The target is glucosamine 6-phosphate N-acetyltransferase from Marchantiales.

Target sequence: MSDDENLSEEEEAEEEEEYDGEVEQVDDEDDDEDEDLELGACLGLLSLKISEEEVEEEDTTMELGDLPHPFVVRDLEPSDFRKGHLKLLEQLTKVGDVSEEAFTKRVEEMRKLGDFHHVVVIEDVEKQAIVATATLLVELKLARNCGKVGHIEDVVVDQTVRGQRLGQRVVCHLAGLAEQLGCYKVILDCTEANAPFYEKCGFKPKELQMAQYF

Starting binder sequence: NEALERRYAAILAPGEEFFARRLERAREAKRDGDPSRYDGLDEDELEEKIARLFAKFARKLRRRLEAQ

All structures and outcomes described here are computed rather than measured, and real binding may differ.

## Design 1: R22I

With R22I, the binder is much less likely to bind, by the model. R22, in its first helix, forms salt bridges with target E38 and E179. Isoleucine cannot pair with these acids, which may explain why no reliable complex is predicted.

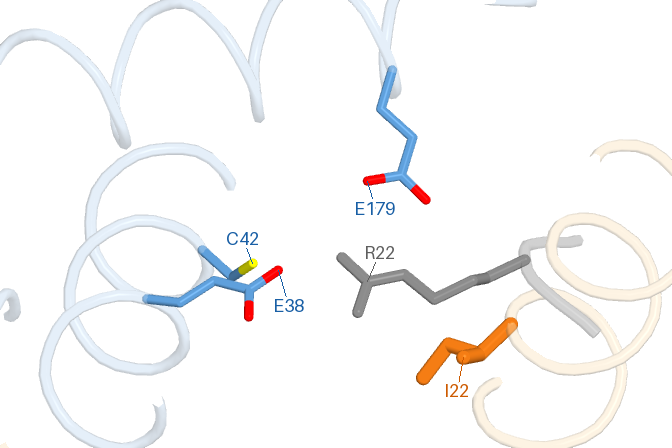
R22I overlaid on the earlier pose near target E38, C42 and E179, with the old side chain gray, the new one orange and target residues blue. Dashes in these pictures mark polar contacts in a single prediction; some don't hold up in repeat predictions, and the text doesn't count them.

## Design 2: L65K

L65K is predicted to bind worse. L65, late in the second helix, rests against target L64, whereas lysine finds no stable partner. The binder shifts, its loop residue P35 meeting target K204 and K206, and the second helix loses packing against target C42 and L43.

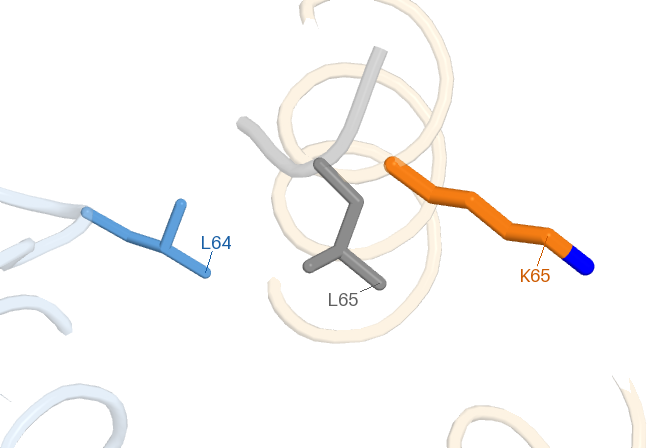
L65K beside target L64.

## Design 3: R37Q

R37Q leaves predicted binding essentially unchanged and is not retained. The loop arginine forms a salt bridge with target E38, which glutamine only grazes, so this charge pair appears dispensable.

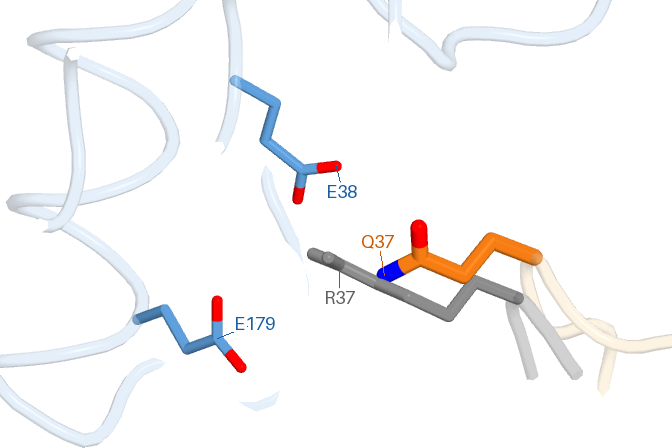
R37Q with target E38 and E179.

## Design 4: G15D

G15D is strongly disfavored by the calculation. G15, in the first helix, lies just within reach of target L46, and the aspartate variant has no dependable placement. A charged side chain probably fits poorly so close to this hydrophobic surface.

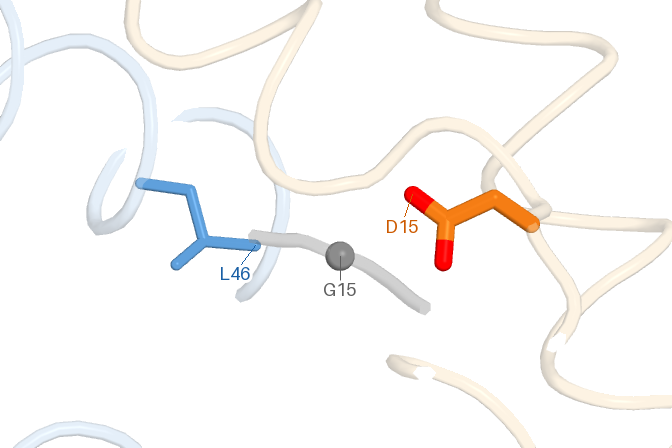
G15D overlaid on the earlier pose beside target L46.

## Design 5: F57W

Predicted affinity stays about level with F57W, and the starting binder remains the best design so far. F57, in the second helix, covers target C42, L43 and L46. Tryptophan keeps the leucine contacts but leaves C42 as the binder shifts, suggesting that a larger ring is tolerated without benefit.

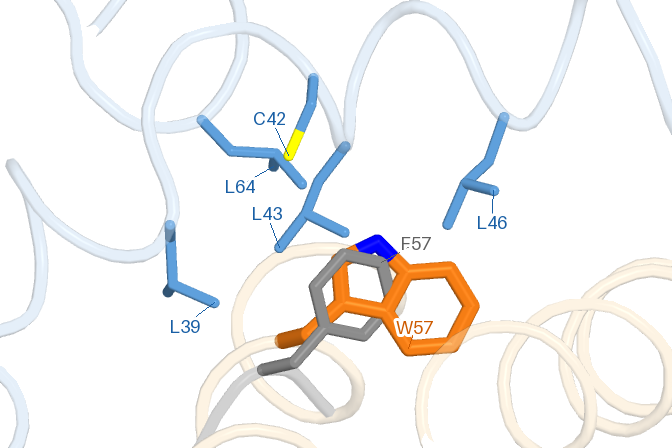
F57W among target L39, C42, L43, L46 and L64.

## Design 6: L53Q

With L53Q, predicted binding is much stronger. The second-helix leucine lies against target E35 and L39, and glutamine adds a hydrogen bond to E35. An amide plausibly suits this acidic neighbor better than a hydrocarbon does, even though binder R37 loses its salt bridge to target E38. This becomes the best design so far.

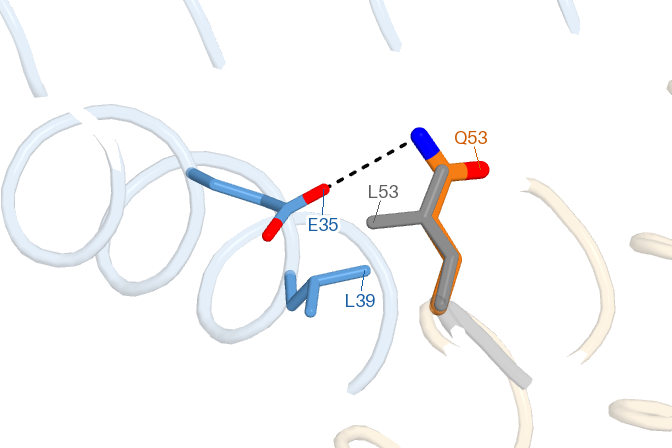
L53Q with target E35 and L39.

## Design 7: F18Y

Adding F18Y sharply decreases predicted affinity. F18, in the first helix, sits against target C42, E179 and Q180. Tyrosine preserves these contacts and hydrogen-bonds to E179, while distant contacts with target M62 and L64 are lost. The local contacts do not explain so large a penalty.

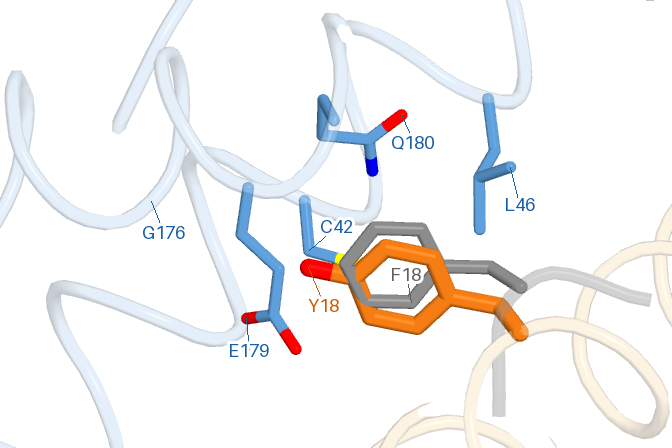
F18Y among target C42, L46, G176, E179 and Q180.

## Design 8: F18W

F18W is predicted to bind far worse than the best design so far. The phenylalanine's packing on target C42, E179 and Q180 gives way to a complex the model cannot place with confidence. Together with the tyrosine result, this suggests a site with little room for anything larger.

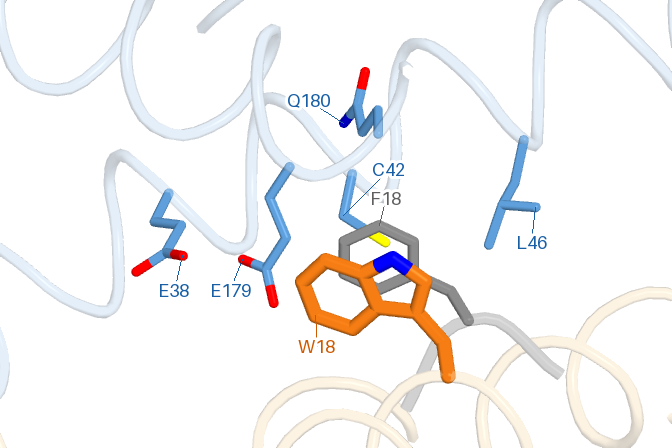
F18W among target E38, C42, L46, E179 and Q180.

## Design 9: L61E

The calculation heavily disfavors L61E. L61, in the second helix, contacts target L43, but glutamate makes no lasting contact and the binder adopts a different pose. The likely cause is the cost of burying a charge against leucine.

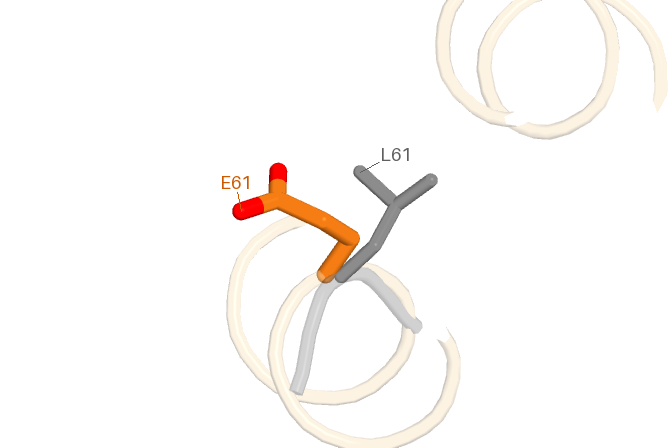
L61E with the old binder overlaid on the new pose and no target residue near enough to draw.

## Design 10: I11S

I11S makes predicted binding much weaker. The first-helix isoleucine packs against target I50, while the small, polar serine has no consistent partner. The binder shifts and its P14 also leaves I50, which suggests that I11 anchors this part of the helix.

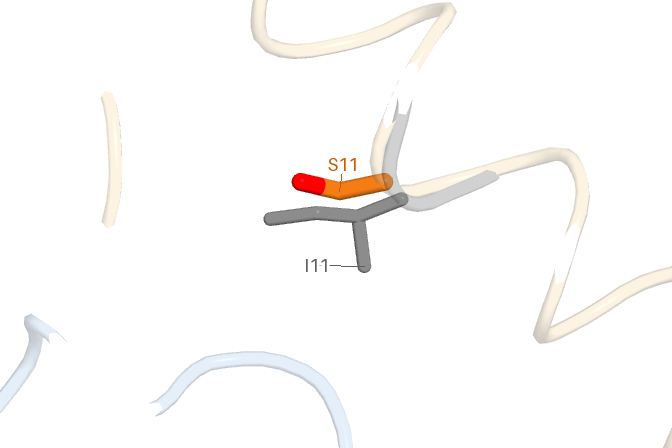
I11S with the old binder overlaid on the new pose and no target residue in range.

## Design 11: P14K

Predicted affinity increases with P14K. Like the proline, lysine touches target I50, but it also reaches target E53 to form a salt bridge. Its long chain and charged tip seem suited to this border between hydrophobic and acidic surface, and removing proline may also steady the first helix. L53Q/P14K is now the best design so far.

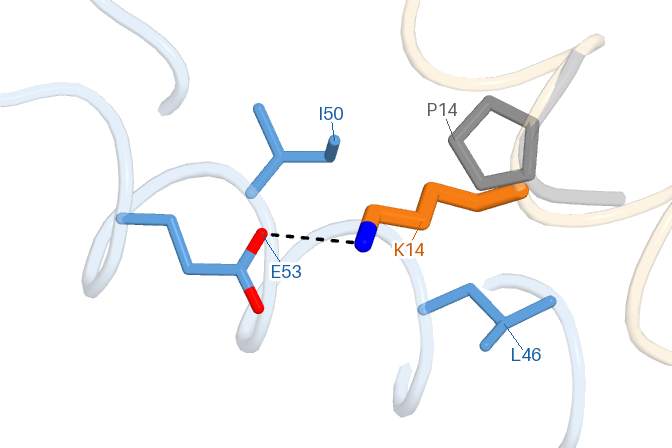
P14K with target L46, I50 and E53.

## Design 12: K56E

K56E is far less likely to bind, by the model. K56, in the second helix, pairs with target E35 and lies against L39. Glutamate instead meets target L46 in a shifted pose, and binder K60 loses its salt bridge to target D36. Repulsion from these acids is a likely cause.

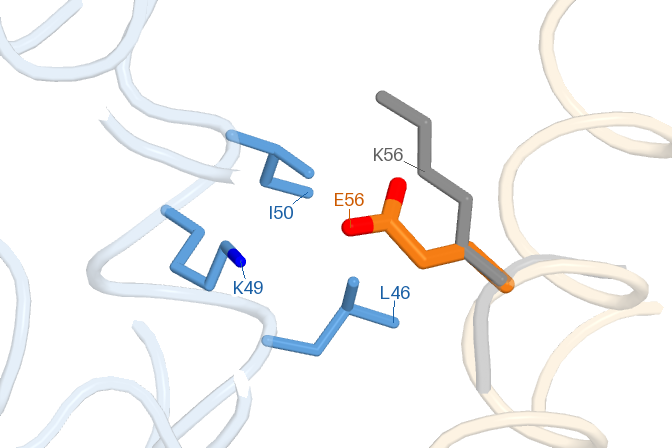
K56E near target L46, K49 and I50, with the old binder overlaid on the new pose.

## Design 13: L65K

Made on the L53Q/P14K background, L65K is predicted to bind better and is carried forward. Lysine only brushes target L64, on which the leucine rested. However, binder L4 now packs against target M62 and L64, and binder R7 hydrogen-bonds to target S51. These first-helix contacts may account for the gain. The same substitution was disfavored in design 2, so its effect evidently depends on the rest of the binder.

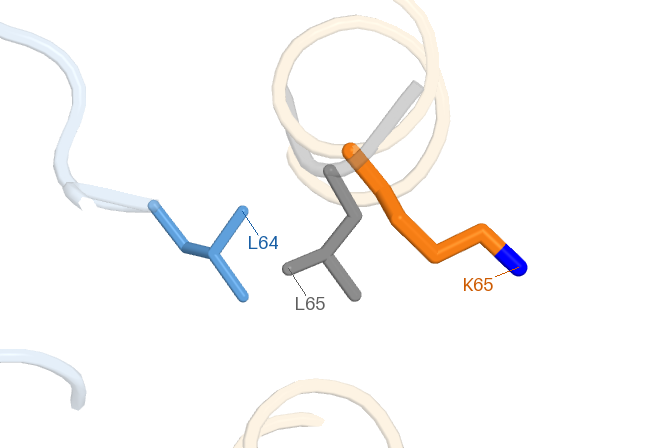
L65K beside target L64.

## Design 14: R64Y

Predicted affinity decreases steeply with R64Y. Binder R64, late in the second helix, hydrogen-bonds to the backbone of target E63 and G65 and touches target L64. Tyrosine merely rests against G65, and probably cannot replace arginine's several hydrogen-bond donors along this target loop.

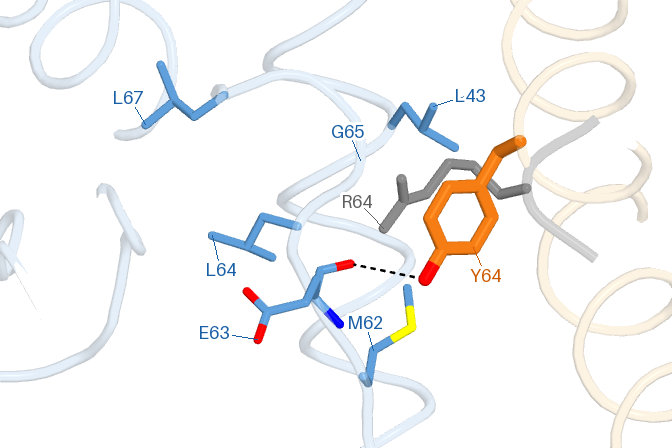
R64Y among target L43, M62, E63, L64, G65 and L67.

## Design 15: Q53L

The reversion Q53L is strongly disfavored by the calculation. Both residues contact target L39, but leucine cannot keep the hydrogen bond to target E35. The salt bridge from binder R37 to target E38 returns without compensating. This agrees with design 6 and supports a preference for the amide.

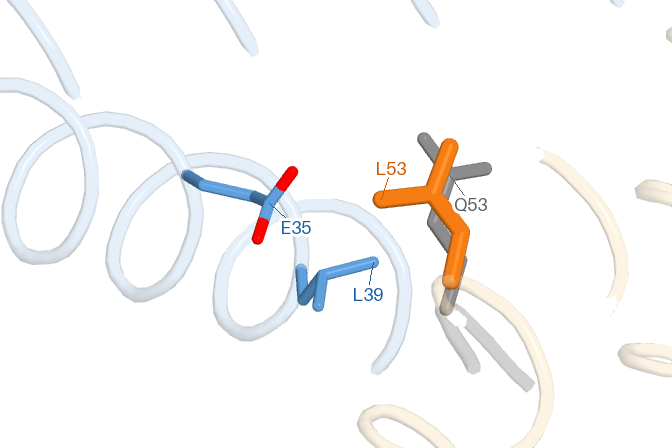
Q53L with target E35 and L39.

## Design 16: R37P

With R37P, predicted binding is weaker. In the best design so far, R37 pairs with target E179, whereas proline has no regular contact. Binder K49 and Q53 also lose their bonds to target E35. Since glutamine was tolerated earlier, proline's constraint on the loop may matter more than the missing charge, although the backgrounds differ.

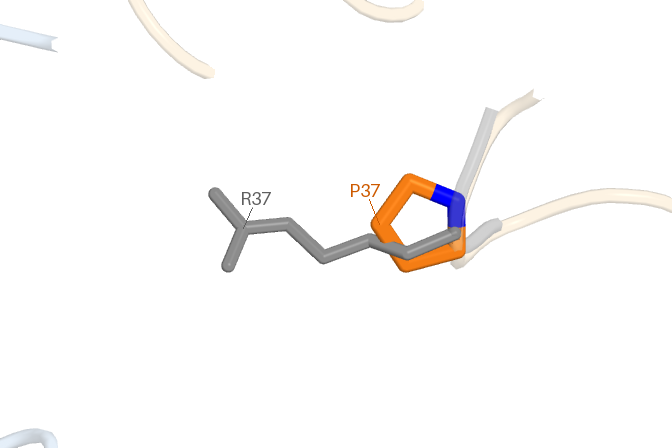
R37P with the old binder overlaid on the new pose and no target residue close enough to show.

## Design 17: Y8K

Y8K is predicted to bind much worse. Y8, in the first helix, makes only a glancing contact with target L64. Lysine reaches target M62, but binder L4, R7 and I11 all lose their packing against L64. The tyrosine may therefore act indirectly, by holding these neighbors in position.

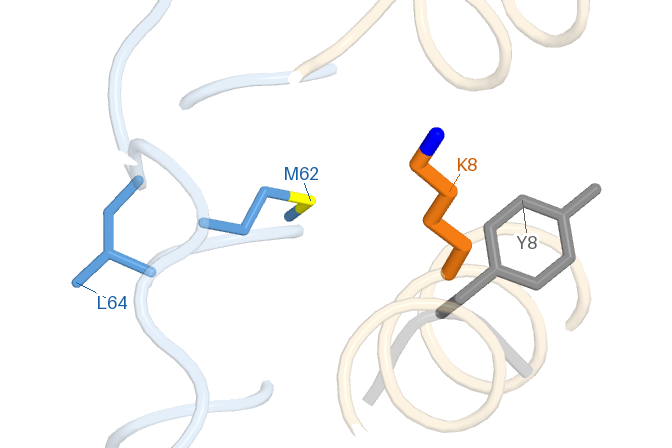
Y8K with target M62 and L64.

## The resulting binder

The best design overall is design 13, P14K/L53Q/L65K. It is predicted to bind far better than the starting binder, and its interface is modelled with confidence.

Final binder sequence: NEALERRYAAILAKGEEFFARRLERAREAKRDGDPSRYDGLDEDELEEKIARQFAKFARKLRRRKEAQ

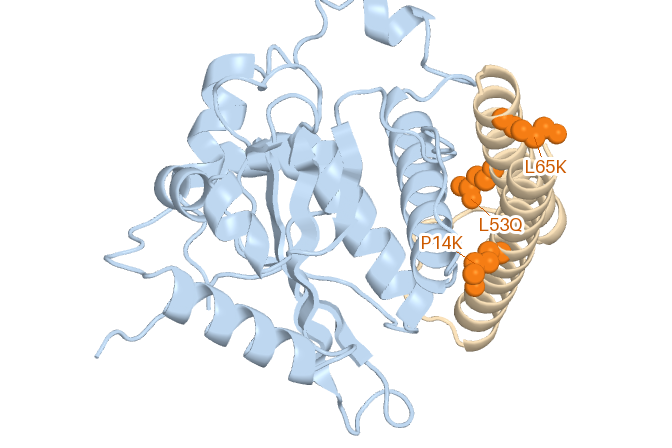
The final complex, with the target pale blue, the binder pale orange and the side chains that differ from the start as orange spheres.

The predictions favor a hydrophobic center that covers target L39, C42, L43, L46, I50 and L64. On the binder, this means isoleucine at 11, phenylalanine at 18, leucine at 61 and an aromatic ring at 57, where tryptophan does about as well as phenylalanine. Y8 and G15 are best retained despite their marginal contacts.

Around this center, the target's acidic surface favors positive charges and hydrogen-bond donors. Binder K14 serves target E53, binder R22 serves target E38 and E179, and binder Q53 and K56 serve target E35, while binder R64 engages the backbone of the target loop. Lysine at 65 is favored only in the background containing K14 and Q53.

The calculations argue against acids at binder positions 15, 56 and 61, larger rings at 18, serine at 11, lysine at 8 and proline at 37. They also disfavor replacing the polar side chains at 22, 53 and 64 with largely hydrophobic ones.